Biochemist: How can a helical binder grip a site that mixes exposed hydrophobic side chains, acidic groups and a proline-rich loop, where backbone carbonyls outnumber backbone hydrogen-bond donors? That is the problem posed by a Cytochrome C Planctomycete-type domain-containing protein from unclassified Ignavibacteria.

The target sequence is: MKKIFPLLLLLFYAGCDDTTTNIDDEIIPDSNVSYSKHIQPVFDAKCVNCHGAGTTEAGLDLTTWAGTTADPSIVSRGEPDNSKLVWTTEYPSRAGFPQMPPTDSPYLPFTTNQLKGLKTWIAEGAINN

The starting minibinder, with 89 residues in two helices, is: DWIFFKLIIKLIKLMKEFKKYLKSFKTLNKRIKNLKKKIKKAKKKKKKKKRKKEIIELKLYKKWRKKIKKKLIKLLKKIIKTIKKILKA

Computed backbone of the complex, before any changes:
Amino acid sequence: MKKIFPLLLLLFYAGCDDTTTNIDDEIIPDSNVSYSKHIQPVFDAKCVNCHGAGTTEAGLDLTTWAGTTADPSIVSRGEPDNSKLVWTTEYPSRAGFPQMPPTDSPYLPFTTNQLKGLKTWIAEGAINN
Amino acid sequence: DWIFFKLIIKLIKLMKEFKKYLKSFKTLNKRIKNLKKKIKKAKKKKKKKKRKKEIIELKLYKKWRKKIKKKLIKLLKKIIKTIKKILKA
């Protein structure tokens, strides 16, 4: 009896934060895509858990523009179709490339808008905007 | 009670993970619902090529939803097991 009370409080507390904005509902424009407003928030929601502070899987840090663009094979400026970041985030990923986010993770693939937005940002020069 | 607090910490971690998968499950159901609407609209407009691409995408999202549902069930079982241990301790 006495141990049920703290358990019930924990369950009530864990149920409180159901109102957060879903990044998949945000719309990325067809041109003039902003890294800080449009791209980084998608990485923050889906990627930085494994590609961020304290954990940089494959040596890739997606918490900053500098980390994102450090390797030209991952982000090839002006060339979205030659960028590994695009290949691995397509659903399904291109043959020979691992699916990102991984299929055993809680994170969903990029939406069509998010992938188009990523490609557009890269095509526009992958600038820090 | 060290064992009791360890079980509480484990329960918190399991519930956080369950919430992540549940958020994704809800989002995926919304994506599937919207994609079914697009397929129906493409059928009415006789856009055969667009409709084929959307049907393939729907199949992939349903496969992903099945994986997430399996993970949710597994996590729920672990949560229930942890709660039972807490009540016995």

Structural biologist: The structures and changes in binding I describe are all predictions, and none is a measurement. Each mutant carries substitutions in the baseline, meaning the best binder so far.

Biochemist: What happens with lysine 19 to methionine and leucine 28 to glutamate?

Structural biologist: Predicted binding is weaker. In the first helix, Lys19 bonds to the target's Ala14 backbone and Asp17, while Leu28 rests on its Leu108. The mutant cannot be placed reliably, but losing a salt bridge and putting charge against leucine could both hurt.

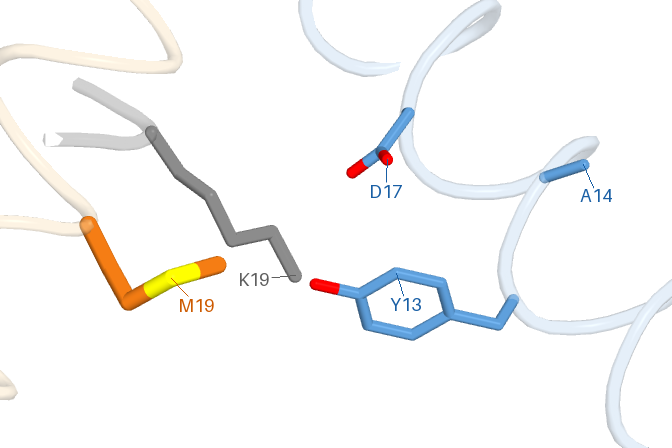
Lysine 19 to methionine near target Ala14 and Asp17, with the old side chain gray, the new orange and the target blue. Each close-up shows one of several predicted models, with close polar atoms joined by dashes; the text goes by what most predictions agree on, which may be fewer bonds.

Biochemist: And lysine 23 to arginine with tryptophan 64 to tyrosine?

Structural biologist: The pair is predicted to be tolerated, without gain, so the baseline stays. Arg23 adds a hydrogen bond to target Thr20. On the second helix, Tyr64 keeps the target's Thr103, Leu108 and Pro109 but loses Tyr91. Gains and losses may cancel.

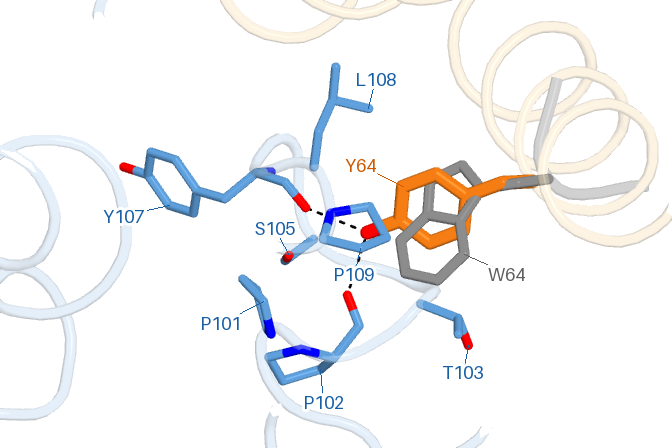
Tryptophan 64 to tyrosine beside target Thr103, Leu108 and Pro109.

Biochemist: Isoleucine 12 to arginine with tyrosine 21 to tryptophan?

Structural biologist: Predicted binding is about the same. Ile12 originally touches target Leu10, and Tyr21 lies on target Ser105 and Pro106, hydrogen-bonding to the Asp104 backbone. Tryptophan also offers a ring and a donor, though the mutant's placement is too uncertain to confirm that role.

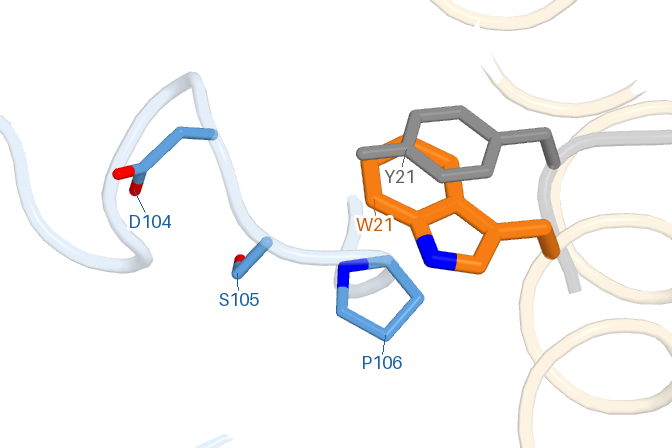
Tyrosine 21 to tryptophan beside target Asp104, Ser105 and Pro106.

Biochemist: What about lysine 63 to valine, tryptophan 64 to tyrosine and lysine 71 to glutamine?

Structural biologist: This mutant is predicted to bind better and becomes the baseline. Neither lysine has a steady partner, whereas Val63 meets target Thr103 and Gln71 grazes Asp104. Tyr64 trades the target's Tyr91 for Gln99, Pro102 and a hydrogen bond to the Pro101 backbone. Since tyrosine brings no gain in the earlier pairing, its neighbors may matter.

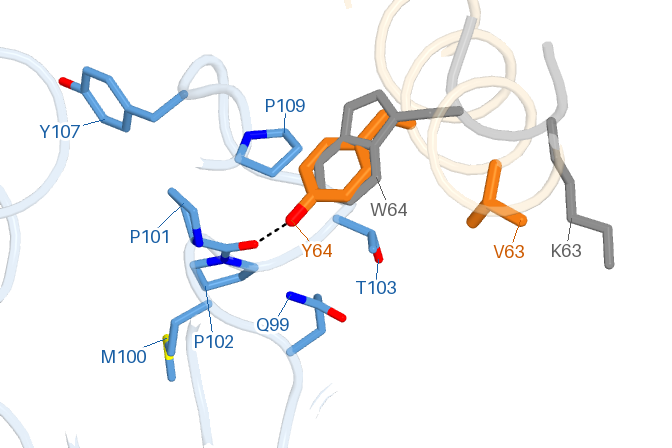
Tryptophan 64 to tyrosine and lysine 63 to valine near target Pro101 and Thr103.

Biochemist: Arginine 31 to glutamine, with tyrosine 64 back to tryptophan?

Structural biologist: The predicted effect is negative. Gln31 gives up arginine's salt bridge to target Asp24 and its bond to the Pro109 backbone. Trp64 packs broadly but lacks the bond to target Pro101. Either polar loss could be responsible.

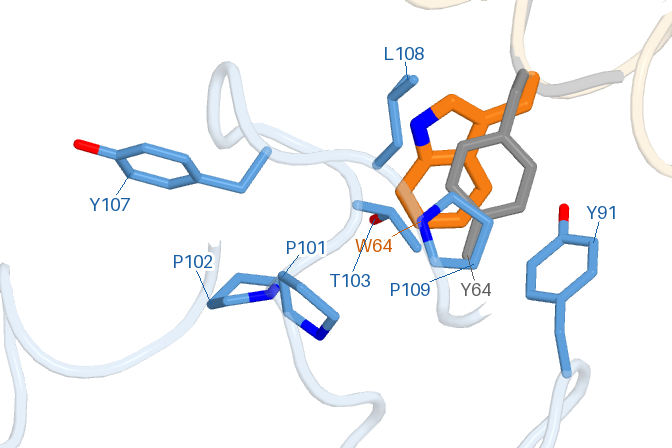
Tyrosine 64 to tryptophan near target Tyr91 and Pro101, with the old binder laid onto the new pose.

Biochemist: Tyrosine 21 to alanine and glutamate 57 to tryptophan?

Structural biologist: Predicted binding is far weaker, and no dependable arrangement emerges. Alanine cannot supply Tyr21's ring or hydroxyl, and tryptophan might crowd target Tyr91, which Glu57 touches.

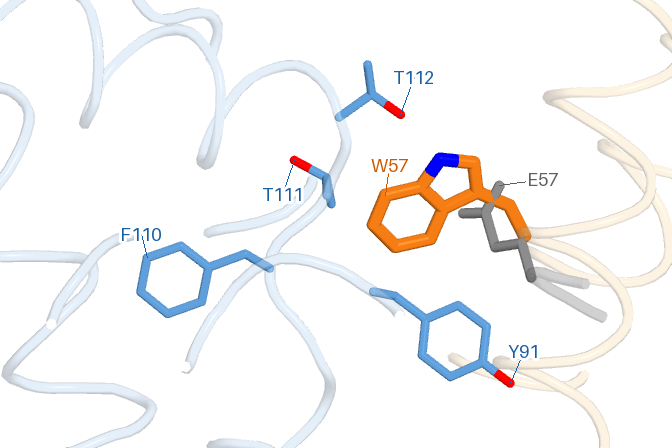
Glutamate 57 to tryptophan near target Tyr91 and Thr112.

Biochemist: Lysine 19 to methionine, now with threonine 27 to serine?

Structural biologist: The predicted effect is neutral. In this baseline Lys19 only brushes the target, as does methionine. Ser27 exchanges packing against target Leu108 for a hydrogen bond to Asn22, perhaps an even trade.

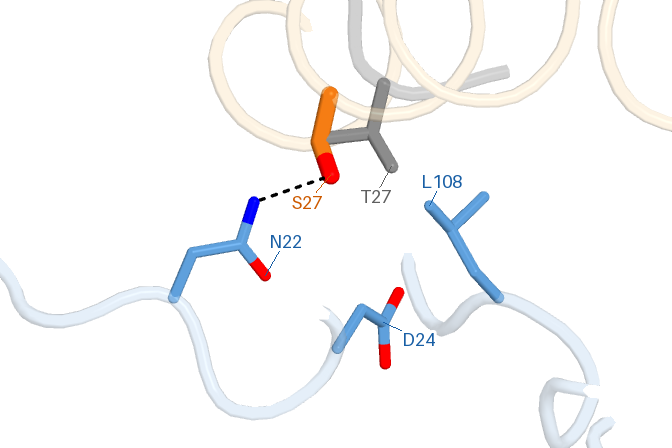
Threonine 27 to serine near target Asn22 and Leu108.

Biochemist: How about lysine 43 to arginine and leucine 60 to methionine?

Structural biologist: They are predicted to boost binding, and both carry forward. Position 43 has no lasting contact either way. Met60 keeps target Tyr91 and reaches Pro109 instead of Gln99, suggesting that its flexible, unbranched chain fits against both rings.

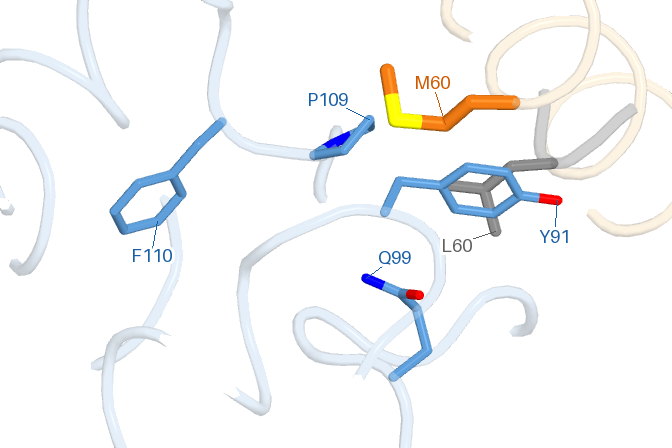
Leucine 60 to methionine near target Tyr91, Gln99 and Pro109.

Biochemist: Glutamate 17 to lysine with leucine 87 to phenylalanine?

Structural biologist: Predicted binding hardly changes, so neither is kept. Position 17 loses only a glancing touch on target Pro106. Phe87 rests on target Leu7 as leucine does, and its added backbone bond to Lys3 brings no evident benefit.

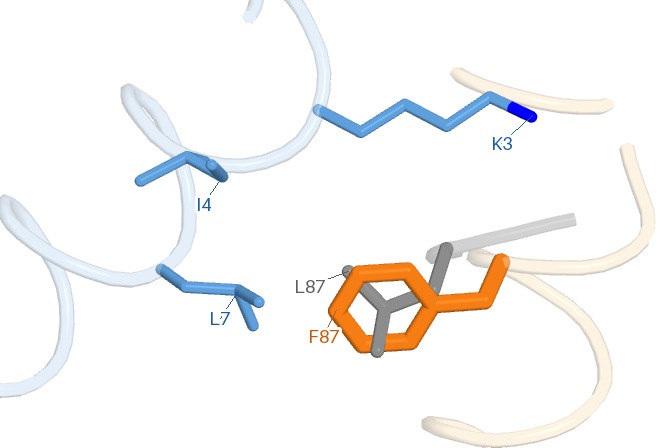
Leucine 87 to phenylalanine near target Lys3 and Leu7.

Biochemist: Arginine 31 to leucine and tyrosine 64 to methionine?

Structural biologist: These are predicted to be very damaging. There is no trustworthy model of the complex, but leucine cannot form the salt bridge to target Asp24, nor can methionine replace the hydroxyl bonding to target Pro101.

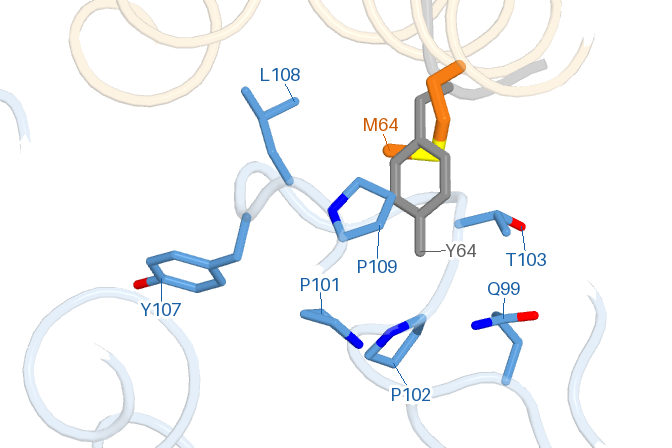
Tyrosine 64 to methionine near target Pro101, Thr103 and Pro109.

Biochemist: Leucine 11 to methionine and tyrosine 21 to methionine?

Structural biologist: The mutant is predicted to bind much worse. Met11 still touches target Leu10, and Met21 still covers Ser105 and Pro106. The bond to the target's Asp104 backbone disappears, suggesting that hydrophobic contact alone is insufficient at position 21.

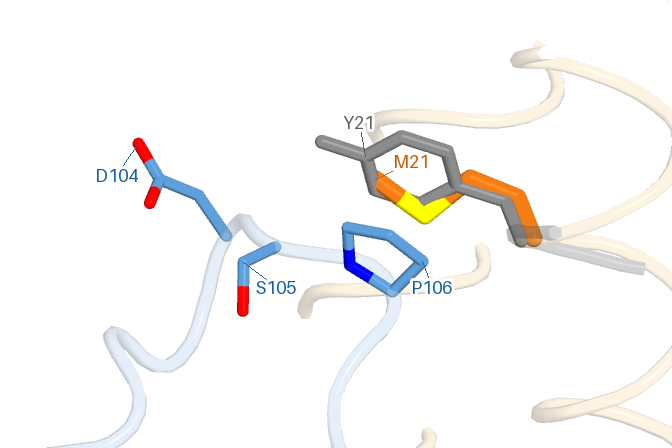
Tyrosine 21 to methionine beside target Asp104, Ser105 and Pro106.

Biochemist: Isoleucine 8 to leucine with leucine 11 to valine?

Structural biologist: They are predicted to be tolerated, with no improvement. Both positions let go of target Leu10, so that packing probably contributes little.

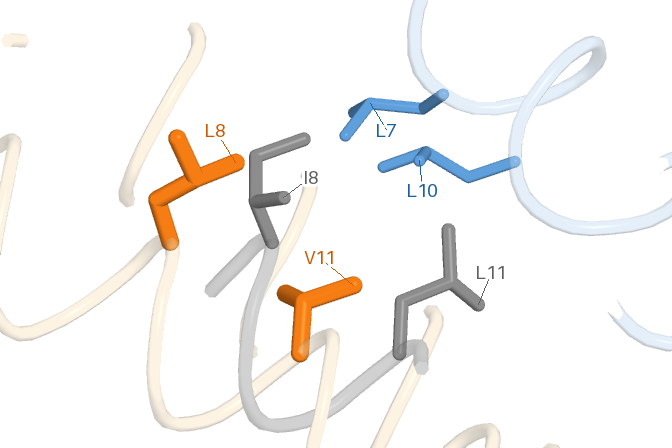
Isoleucine 8 to leucine and leucine 11 to valine near target Leu7 and Leu10.

Biochemist: What of serine 24 to glutamate and glutamine 71 to phenylalanine?

Structural biologist: They are predicted to diminish binding greatly. Ser24 bonds to the target's Pro106 backbone beside Leu108, and Gln71 lies against its Asp104. The new contacts are uncertain, but glutamate is larger and cannot donate serine's bond, while phenylalanine may suit an acidic neighbor poorly.

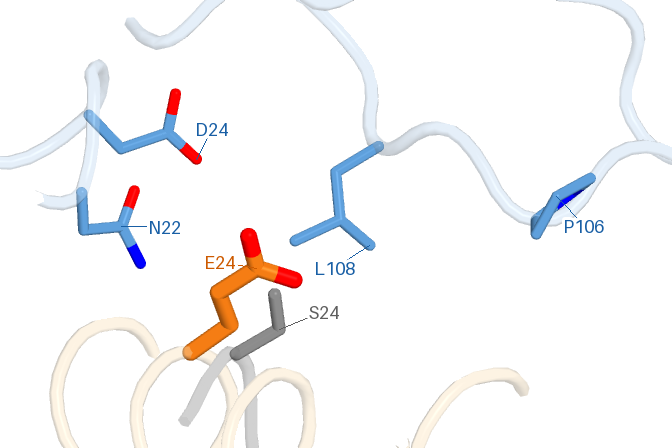
Serine 24 to glutamate near target Pro106 and Leu108.

Biochemist: Methionine 60 to arginine with tyrosine 64 to phenylalanine?

Structural biologist: The predicted effect is strongly negative. Arg60 stays on target Tyr91 but swaps Pro109 for Pro92. Phe64 still packs against the loop, yet has no hydroxyl for target Pro101. Either change, or both, may explain the drop.

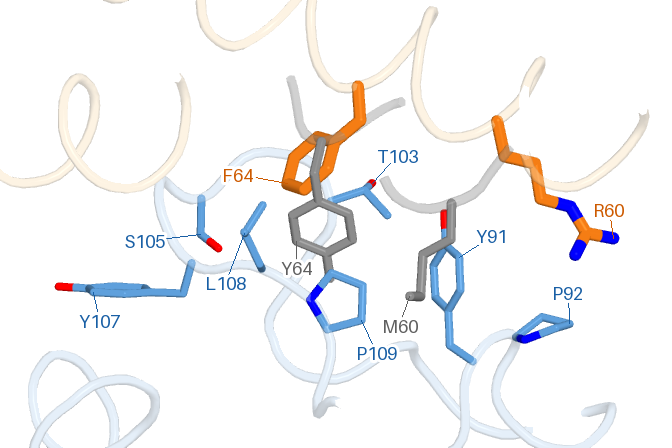
Tyrosine 64 to phenylalanine and methionine 60 to arginine near target Tyr91, Thr103 and Pro109.

Biochemist: Isoleucine 8 to glutamate and isoleucine 12 to asparagine?

Structural biologist: Predicted binding is essentially unchanged. Both polar replacements lose target Leu10, again implying that this hydrophobic patch is peripheral.

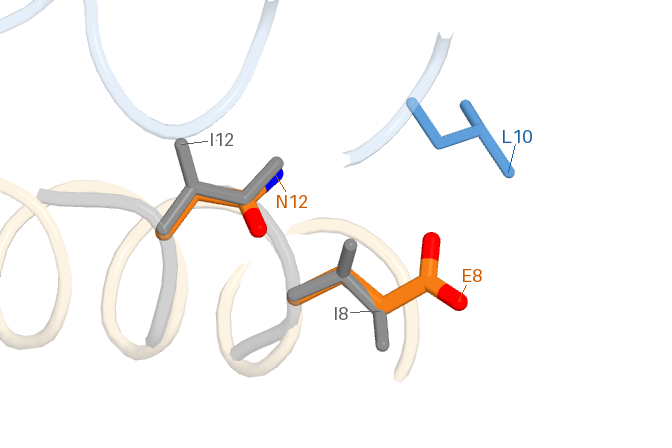
Isoleucine 8 to glutamate and isoleucine 12 to asparagine near target Leu10.

Biochemist: Tyrosine 21 to asparagine, lysine 23 to arginine and glutamate 57 to aspartate?

Structural biologist: Predicted binding is much weaker, with no reliable placement. Lys23 and Glu57 only skim the target and change conservatively, so suspicion falls on Asn21. It can donate a hydrogen bond, but lacks tyrosine's reach and ring.

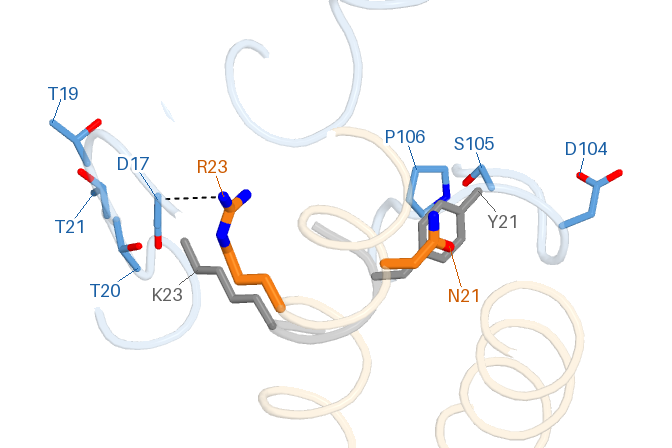
Tyrosine 21 to asparagine and lysine 23 to arginine near target Thr20, Asp104 and Pro106.

Biochemist: Threonine 27 to isoleucine with lysine 59 to aspartate?

Structural biologist: The pair is predicted to be advantageous and joins the baseline. Ile27 keeps target Leu108, offering it a more hydrophobic partner. Asp59 packs against and hydrogen-bonds to target Tyr91, which lysine scarcely reaches; a carboxylate is a good acceptor for a phenolic hydroxyl. Both may help, as may a new bond from Lys23 to target Thr20.

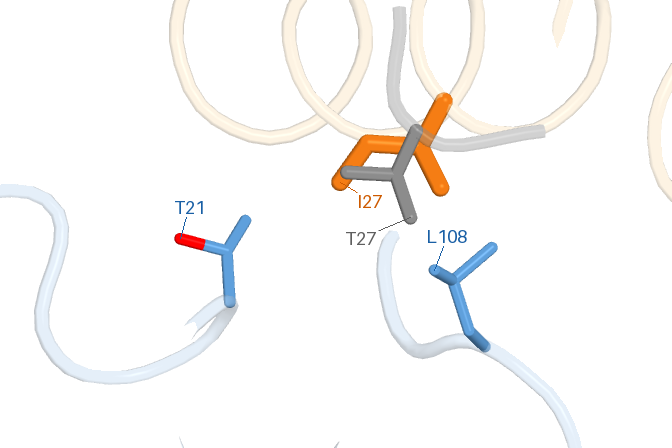
Threonine 27 to isoleucine near target Thr21 and Leu108.

Biochemist: Tyrosine 21 to phenylalanine, arginine 31 to leucine and aspartate 59 to alanine?

Structural biologist: This mutant is predicted to bind far worse. Phe21 preserves the ring packing, but polar links to the target's Asp104 backbone, Asp24 and Tyr91 all vanish. Their individual costs cannot be separated.

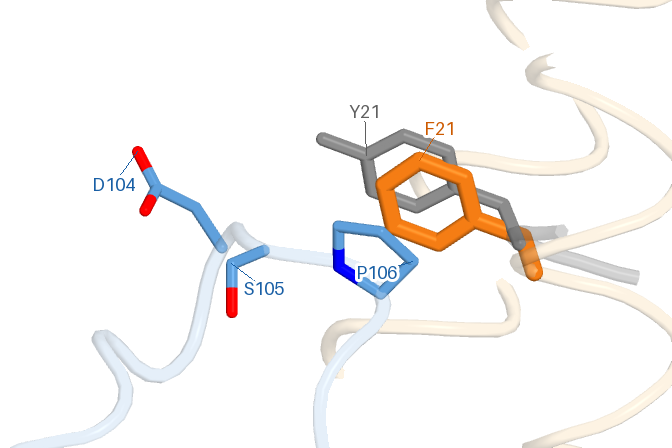
Tyrosine 21 to phenylalanine beside target Asp104, Ser105 and Pro106.

Biochemist: Lysine 16 to phenylalanine with methionine 60 to leucine?

Structural biologist: Predicted binding is weaker. Neither residue at 16 engages the target steadily, and Leu60 touches target Tyr91 and Pro109 just as methionine does. Those contacts do not explain the decline, although Lys23 also loses its bond to target Thr20.

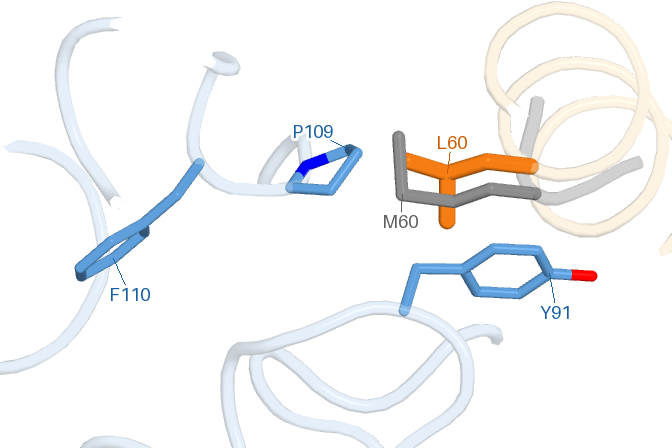
Methionine 60 to leucine near target Tyr91 and Pro109.

Biochemist: Which design comes out best overall?

Structural biologist: The one carrying Ile27, Arg43, Asp59, Met60, Val63, Tyr64 and Gln71. It is predicted to bind far better than the start, with a confidently modelled interface.

Its sequence is: DWIFFKLIIKLIKLMKEFKKYLKSFKILNKRIKNLKKKIKKARKKKKKKKRKKEIIELDMYKVYRKKIKKQLIKLLKKIIKTIKKILKA

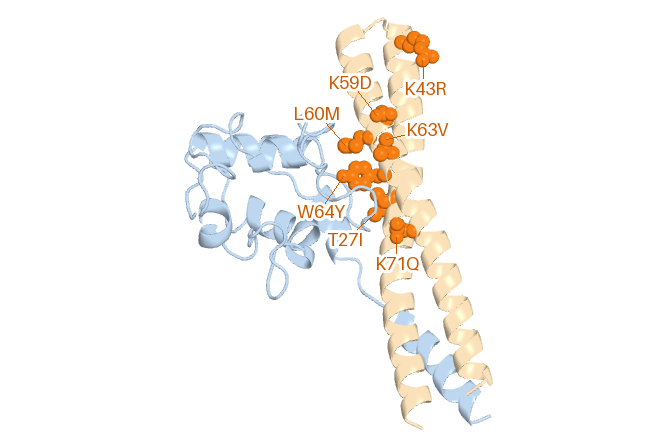
The final complex, with the target pale blue, the binder pale orange and side chains differing from the start as orange spheres.

Biochemist: So what does this target want from a binder?

Structural biologist: The predictions favor packing against its proline-rich loop while hydrogen-bonding to the backbone. Binder Tyr21, Ser24 and Tyr64 bond to target Asp104, Pro106 and Pro101, respectively. Around them, the favored design sets hydrophobic Ile27 and Leu28 on target Leu108, Met60 against Tyr91 and Pro109, and Val63 on Thr103. Its basic Arg31 pairs with target Asp24, and its acidic Asp59 with target Tyr91. Binder positions 8, 11 and 12 appear permissive.

Because the substitutions come in groups, each residue's role remains an inference. Still, the predictions argue against side chains lacking either a ring or a donor at 21 and 64, glutamate at 24 or 28, replacing Met60 with leucine or arginine, and removing the charge at 31.